# Designing a minibinder against a Nostoc pPIWI-associated REase

The target was the REase associating with pPIWI RE domain-containing protein from an unclassified Nostoc, possibly a single domain of it.

Target sequence: MCSPWTPPENTKEVFRVNHGAAMYIVRPGLAELWLFDELTKLGLQPELWPGDDAYDLRVEVAGKVLAIDVKDARSAKQLARRLNTDTIPSEPSWNDAYFVLPPWRDSQHYRHALQVNLKPNVPVLWANDLLTRIKGDIAK

Starting minibinder sequence: MSEKEKEFYLRFVQHNSRKRGKELERGLRDYVASKETGSELAEDFRNDFIEQLENAIEIAIYAAKVFAAIKKSLQ

A model of the two together, with the target as the first chain:
């Protein structure tokens, strides 16, 4: 059986640069590493790129498994169009699955453009909203 | 550079290259189809594809840095 892959300790140094600098140098892929670190700080054991990179993160919270696919896109309209047809793979298994948006994309304009173009029932959460929800679930 | 660090950086490059490749393939297909059907959205699809190329270029630059760093660590 493949064990979950996790970043080695020293990789955190590369990805702890402030988000502004990271976005200029290595923007693609940094969003899920940031979220991995945030989940780890909460005492969880997130799995990075599970099942041959089926989706970005898999983590158990309060008895339920979350699958997370992080989306960092400049255009909210482009993102909505993609998300309207995208699905998160069913393997490795999960109870709930979300497309998660990083906080550096969070603005009133972006939120509005996304909402107007996104079909109903597409499972999208902003990363900070997800983290707040998870903190609440842990505290219960 | 430890062996685990080399593995991580190579895995990061592989993951992001695969992700960008899927995006480019889909984006090109969508753009070409929009032109063939005379879609009013053809310009939107073109701009989307350009953004996907920019992301792929960023990963390619990072991959070169990773490969150079690993090569240097072995010399």
């Amino acid at each position: 059986m493949c064990s979950p892959w996790t970043p080695p300790e020293n990789t955190k140094e590369v990805f702890r640069v402030n988000h502004g600098a990271a976005m200029y140098i290595v923007r693609p892929g940094l969003a899920e590493l940031w979220l991995f670190d945030e989940l780890t700080k909460l005492g969880l054991q997130p799995e990075l790129w599970p099942g041959d990179d089926a989706y970005d993160l898999r983590v158990e919270v309060a008895g339920k498994v979350l699958a997370i696919d992080v989306k960092d896109a400049r255009s909210a309209k482009q993102l909505a169009r993609r998300l309207n047809t995208d699905t998160i793979p069913s393997e490795p298994s999960w109870n709930d699955a979300y497309f998660v948006l990083p906080p550096w994309r969070d603005s009133q304009h972006y939120r509005h453009a996304l909402q107007v173009n996104l079909k109903p029932n597409v499972p999208v959460l902003w990363a900070n909203d997800l983290l707040t929800r998870i903190k609440g679930d842990i505290a219960k | 550079m430890s062996e685990k660090e080399k593995e991580f950086y190579l895995r990061f490059v592989q993951h992001n290259s695969r992700k960008r490749g899927k995006e480019l393939e889909r984006g090109l297909r969508d753009y070409v189809a929009s032109k063939e059907t005379g879609s009013e959205l053809a310009e939107d699809f073109r701009n989307d594809f350009i953004e996907q190329l920019e992301n792929a270029i960023e990963i390619a630059i990072y991959a070169a840095k990773v490969f150079a760093a690993i090569k240097k660590s072995l010399q």

All structures and all gains or losses in binding were computational predictions, and none was checked by measurement.

## The target's Trp49 and the contacts flanking it

The first variant combined His15Phe and Asp30Ser in binder helix 1 and was predicted to be deleterious relative to the starting design, the initial reference. His15 had packed against target Trp49 and Asp53 and hydrogen-bonded to both, as well as to Glu32, while binder Asp30 had no stable contact. The variant could not be placed reliably on the target. Phenylalanine lacks histidine's hydrogen-bonding nitrogens, making it the likelier cause, but this pair did not separate the two mutations.

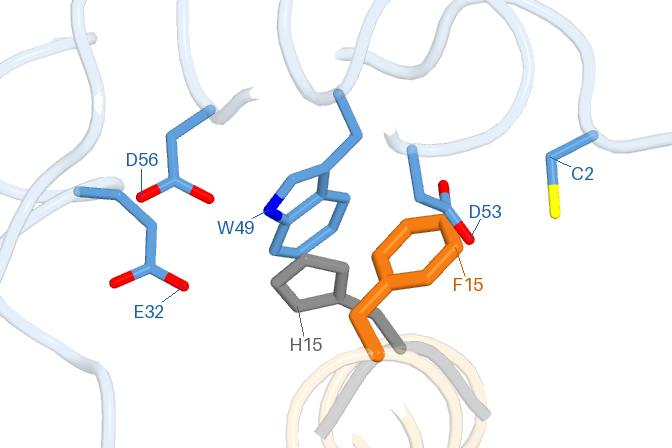
His15Phe is shown near target Glu32, Trp49, Asp53 and Asp56, with the old side chain in gray, the new one in orange and target residues in blue. Dashes in these pictures mark polar contacts in a single prediction; only those that persist from model to model count as bonds in the text.

Arg20Lys with Tyr62Arg was predicted to bind more weakly. Binder Arg20 had only grazed target Pro28, whereas Tyr62, in helix 2, had rested on target Val26. No dependable binding mode emerged. Trading an aromatic ring for a charge beside a valine may have been costly, although the lysine could also have contributed.

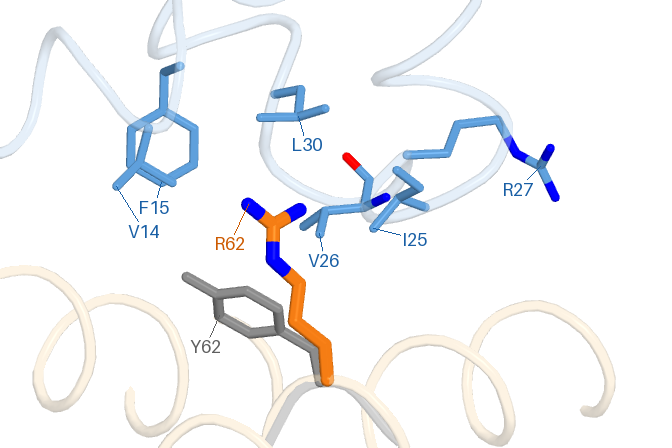
Tyr62Arg is shown near target Val14, Val26 and Arg27, with the variant laid onto the earlier design's pose.

Asp44Glu, in helix 2, was predicted to be neutral and was not kept. The aspartate had formed a salt bridge with target Lys77, while the longer glutamate packed against and hydrogen-bonded to target Ser75. The binder shifted, and its Glu51 lost a hydrogen bond to the backbone of target Arg74. One set of polar contacts seemed to have been exchanged for another of similar worth.

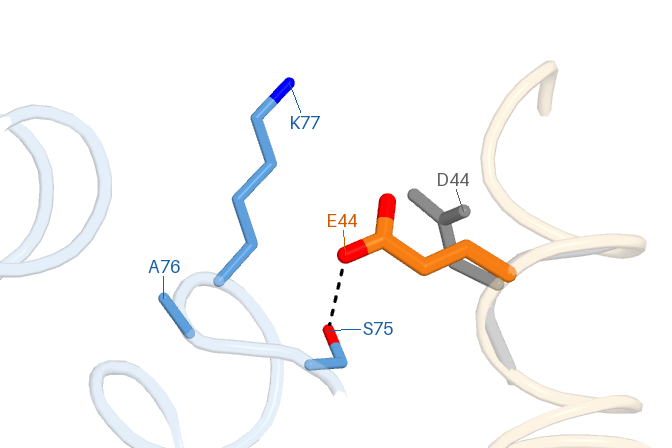
Asp44Glu is shown near target Ser75, Ala76 and Lys77, with the old binder laid onto the new pose.

## The N-terminal part of helix 1

Arg11Leu was computed to be unfavorable. The arginine had packed against target Trp5 and Trp49, hydrogen-bonded to the Trp49 backbone and formed a salt bridge with Asp53. With leucine, the binder's position became uncertain. Arginine offers both a greasy stem and a polar tip, and leucine could presumably imitate only the stem.

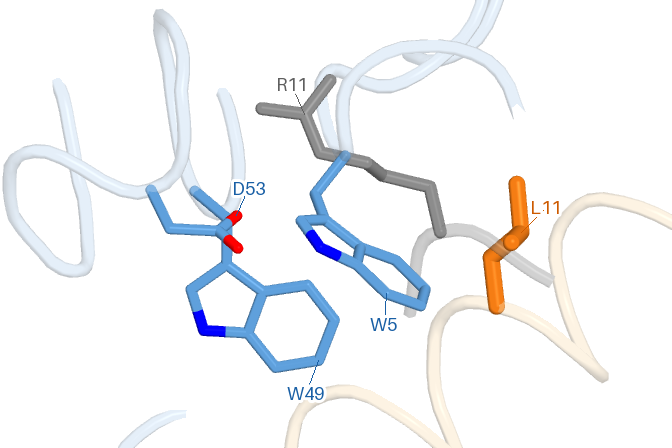
Arg11Leu is shown with target Trp5, Trp49 and Asp53.

His15Phe, now tested alone, was inferior by the score. Again no reliable complex replaced the one in which histidine bonded to target Glu32, Trp49 and Asp53. This mutation was thus sufficient to do harm without Asp30Ser, probably because a nonpolar ring could not satisfy the nearby carboxylates.

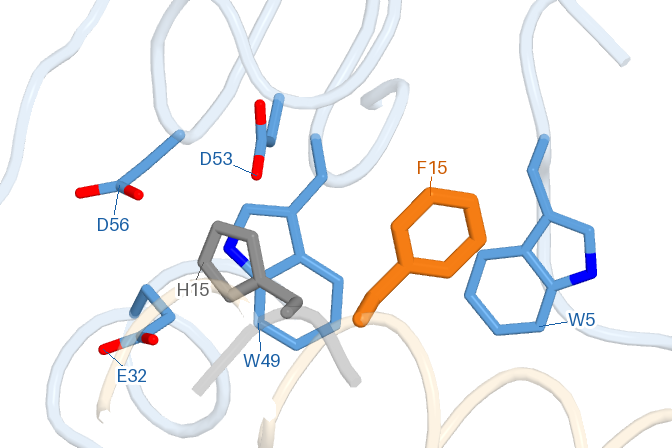
His15Phe is shown among target Trp5, Glu32, Trp49, Asp53 and Asp56.

With Glu7Arg, the modelled interface deteriorated. Binder Glu7 had made only glancing contact with target Trp5, yet reversing its charge left no trustworthy pose. So marginal a contact did not explain the result.

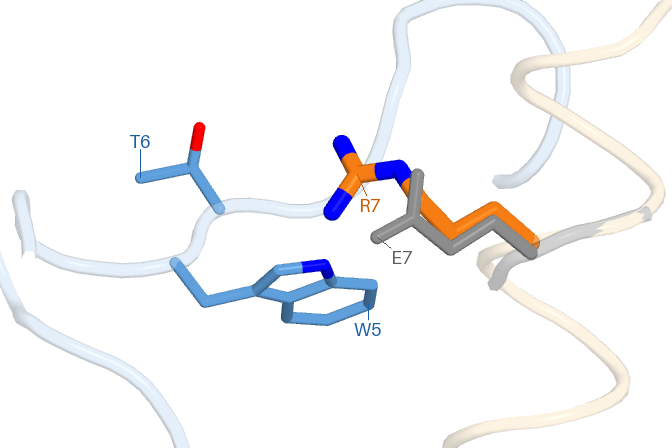
Glu7Arg is shown beside target Trp5 and Thr6, with the variant laid onto the earlier design's pose.

Phe8Ile together with Arg18Glu was predicted to be deleterious. Binder Phe8 had nestled among target Trp5, Pro7, Pro8 and Leu33, and Arg18 had paired with target Asp53. The variant found no convincing placement. A smaller, branched side chain might have underfilled the hydrophobic patch, and glutamate might have repelled the aspartate, but their shares could not be separated.

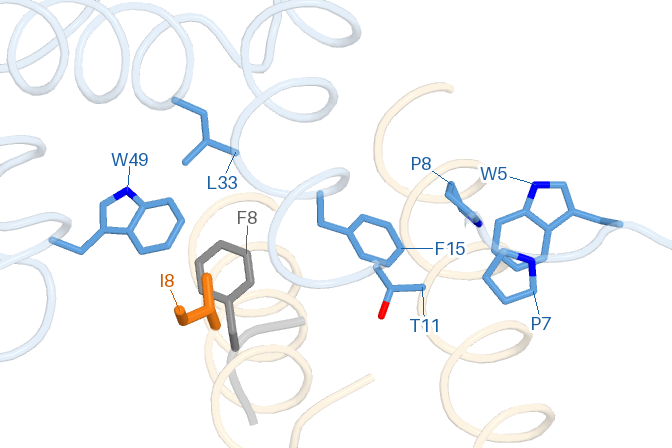
Phe8Ile is shown among target Trp5, Pro7, Pro8, Leu33 and Trp49.

Tyr9Lys was predicted to bind much more tightly and became the reference. The tyrosine had merely brushed target Val14, and the lysine made no persistent contact. Elsewhere, binder Arg20 settled against target Pro28, and Asp44 gained a hydrogen bond involving backbone with target Gln78. The binder may have seated better overall, but the contacts at position 9 did not account for so large a gain.

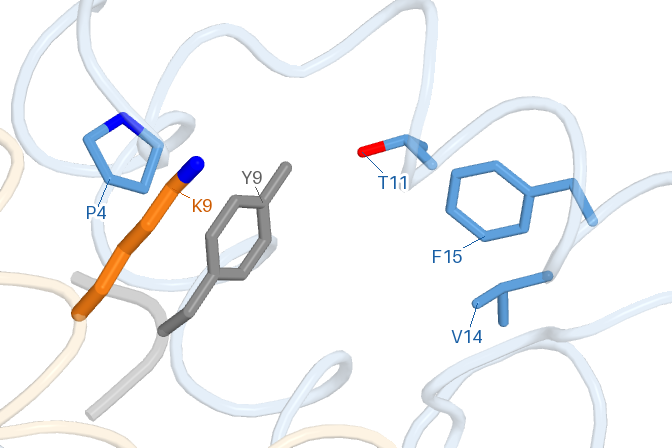
Tyr9Lys is shown near target Pro4, Thr11, Val14 and Phe15.

## The target's Pro28 loop and acidic patches

Asn16Leu was computed to be unfavorable. In the reference, binder Asn16 lay only loosely against target Pro28 and Gly29. Leucine added an equally faint touch on Val26, and the hydrogen bond between binder Asp44 and target Gln78 disappeared. The added hydrophobicity apparently bought no firm packing.

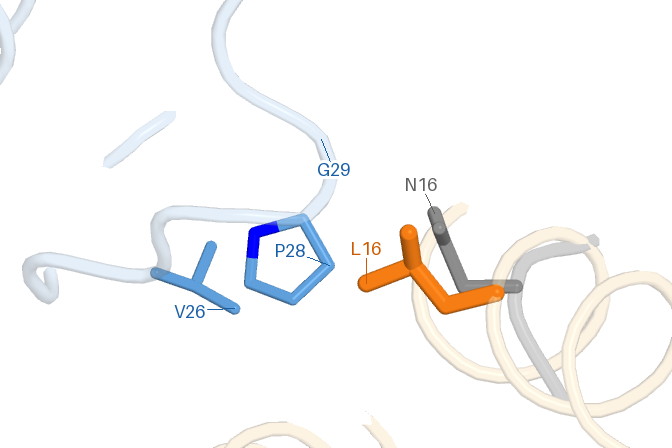
Asn16Leu is shown beside target Val26, Pro28 and Gly29.

The pair Arg26Tyr and Ile59Asn was predicted to bind more weakly. Binder Arg26 had formed a salt bridge with target Asp86 and hydrogen bonds to Thr85 and the Arg82 backbone, whereas tyrosine kept only the packing on Arg82. In helix 2, asparagine gave up Ile59's contact with target Pro28. Binder His15 gained a hydrogen bond to target Asp56, but binder Asp44, Asp48 and Glu51 lost polar links to target Gln78, Arg82 and Arg74, respectively. Either mutation could have been responsible.

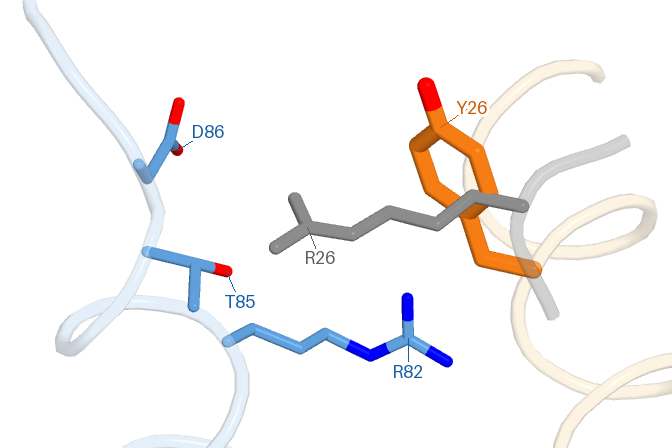
Arg26Tyr is shown with target Arg82, Thr85 and Asp86.

Arg18Glu on its own was inferior by the score. Binder Arg18 had formed salt bridges with target Asp52 and Asp53, and the glutamate instead put a negative charge close to Asp53. Attraction had most likely turned into repulsion, which may also have contributed to the earlier result with Phe8Ile.

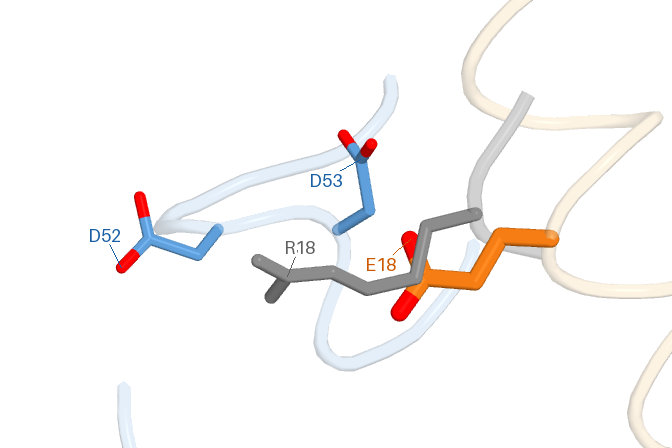
Arg18Glu is shown facing target Asp52 and Asp53.

Asn16Gln was predicted to be beneficial and was carried forward. Longer by a methylene, glutamine packed against target Pro28, which asparagine had scarcely reached. Binder Arg18 gained a hydrogen bond to the target Asp52 backbone, while binder Arg20 lost its packing on Pro28 and Arg26 its bond to target Thr85. Taken with the leucine variant, this suggested that position 16 benefited from reach combined with a polar end.

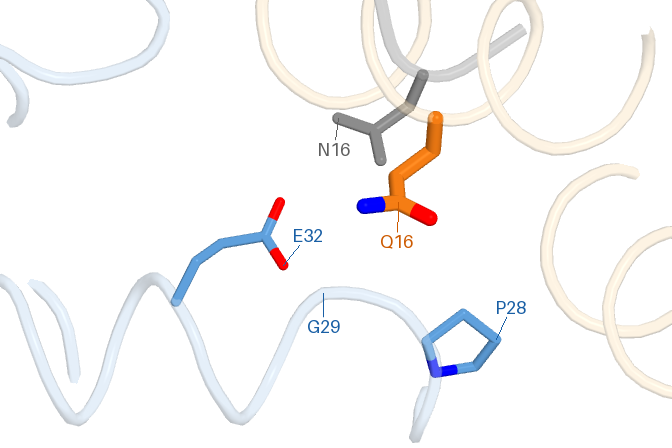
Asn16Gln is shown near target Pro28, Gly29 and Glu32.

The modelled interface improved with Gln14Arg, which gave the next reference. Binder Gln14 had no lasting partner, but arginine formed a salt bridge with target Asp53, and binder Lys19 gained a hydrogen bond to the target Val70 backbone. Binder His15 lost its hydrogen bonds to target Glu32 and Trp49, and Gln16 its packing on Pro28. An extra positive charge at this acidic loop plausibly outweighed those losses.

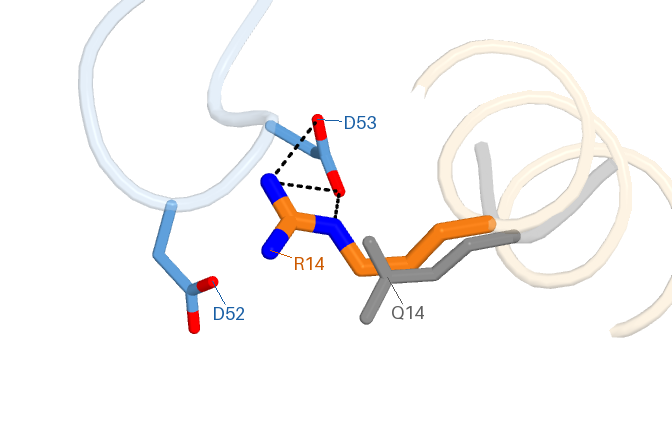
Gln14Arg is shown with target Asp52 and Asp53.

## The target's basic helix and the arginines of binder helix 1

Arg14Glu combined with Phe45Asn was predicted to be deleterious. Glutamate abandoned the salt bridge to target Asp53, and in helix 2 asparagine replaced Phe45's packing on target Arg81 with a hydrogen bond to Gln78. Binder His15 and Gln16 regained their contacts with target Trp49 and Pro28 but lost hydrogen bonds to Asp56 and Glu32, and binder Arg11 lost its bond to the Trp49 backbone. The result fitted a preference for positive charge at position 14, though removing the aromatic ring may have mattered too.

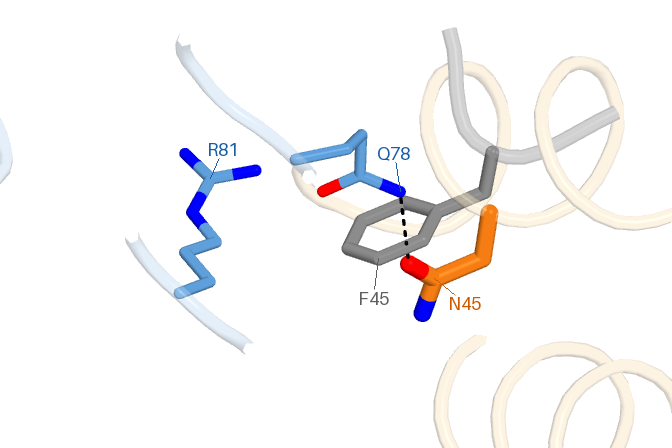
Phe45Asn is shown with target Gln78 and Arg81.

Lys6Met with Leu41Glu was superior by the score, and both mutations were retained. Neither residue at binder position 6 held a steady contact. In the binder's loop, Leu41 had only skimmed target Lys77 and Arg81, whereas glutamate formed a salt bridge with Lys77 as binder Asp44 lost its own. An acid seemed a better match for this basic surface, but the bridge had merely changed hands, and a contribution from the methionine could not be excluded.

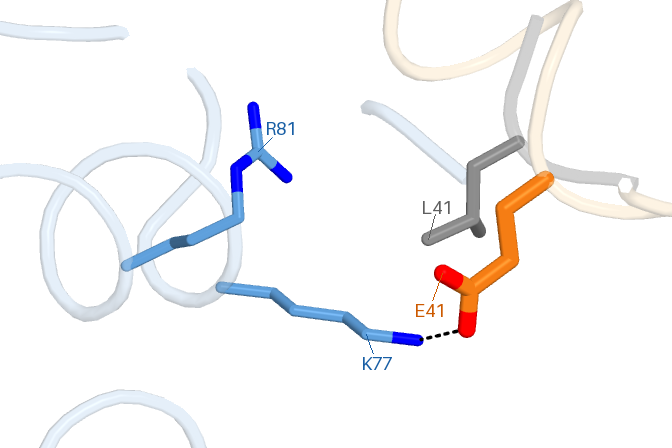
Leu41Glu is shown beside target Lys77 and Arg81.

Arg11Met with Arg26Asp was predicted to bind far more weakly. Methionine still packed on target Trp49 but could not make arginine's hydrogen bond to its backbone. Aspartate lost both the packing on target Arg82 and the salt bridge to Asp86. Binder Phe8 picked up target Leu48, while binder Arg18 lost its packing on target Asp53 and Glu54 its bridge to target Arg74. Each mutation removed an arginine's polar tip, and both may have contributed to the large drop.

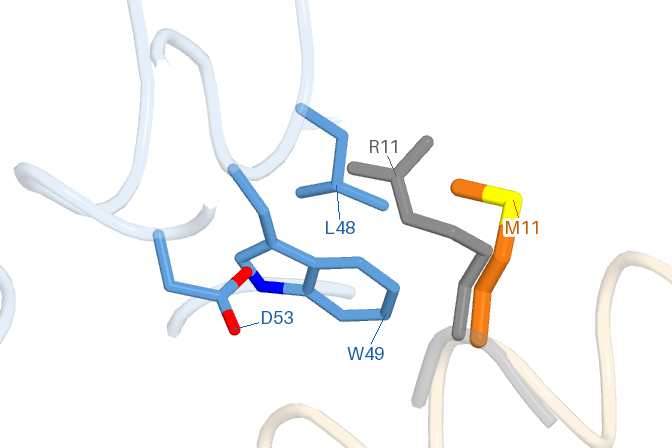
Arg11Met is shown with target Leu48, Trp49 and Asp53.

Glu25Val with Gln52Thr was computed to be favorable, and the pair was kept. Binder position 25 had no stable contact before or after, and threonine gave up Gln52's faint touch on target Arg82. Farther away, binder Lys9 now packed on target Val14 and hydrogen-bonded to the Glu13 backbone, although binder Glu5 came near the like charge of Glu13. The effect appeared indirect and could not be assigned to either mutation.

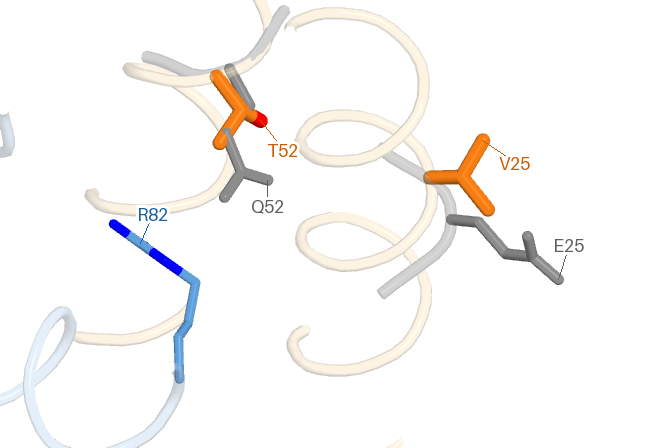
Gln52Thr and Glu25Val are shown with target Arg82.

## The whole interface

That variant was the best overall, carrying Lys6Met, Tyr9Lys, Gln14Arg, Asn16Gln, Glu25Val, Leu41Glu and Gln52Thr. It had a confidently modelled interface and was predicted to bind much more tightly than the starting design.

Final minibinder sequence: MSEKEMEFKLRFVRHQSRKRGKELVRGLRDYVASKETGSEEAEDFRNDFIETLENAIEIAIYAAKVFAAIKKSLQ

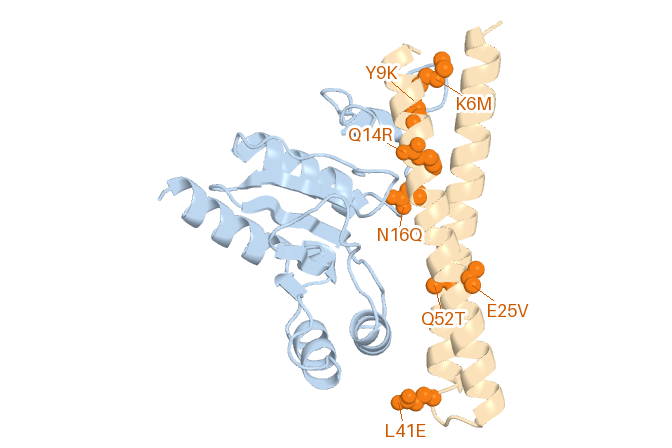
The whole final complex is shown with the target in pale blue, the binder in pale orange and side chains that differ from the start as orange spheres.

## What this target wants from a binder

The predictions favored a helix 1 that was aromatic near its start and basic farther along. Binder Phe8 and Phe12 covered the hydrophobic surface around target Leu33 and Trp49, next to Arg11 and a hydrogen-bonding His15. Binder Arg14, Arg18 and Lys19 met the acidic patch of target Glu32, Asp52, Asp53 and Asp56, and Arg26 reached target Asp86. Glutamine was preferred at binder position 16 and lysine over tyrosine at position 9.

In the loop and helix 2, the favored design set acids against target bases: binder Glu41 with Lys77 and Arg81, Asp48 with Arg82, and Glu51 and Glu54 with Arg74. Binder Phe45 packed on target Arg81, while Glu58, Ile59 and Tyr62 covered the target's Val26–Pro28 stretch. These helix 2 roles rested mainly on modelled contacts or paired mutations.

Single mutations argued against leucine at binder positions 11 and 16, phenylalanine at 15, glutamate at 18 and arginine at 7. With less certainty, paired mutations argued against acids at 14 and 26 and against replacing Phe8, Phe45, Ile59 or Tyr62. Above all, the predictions favored keeping helix 1's polar and positive groups wherever they faced the target's carboxylates.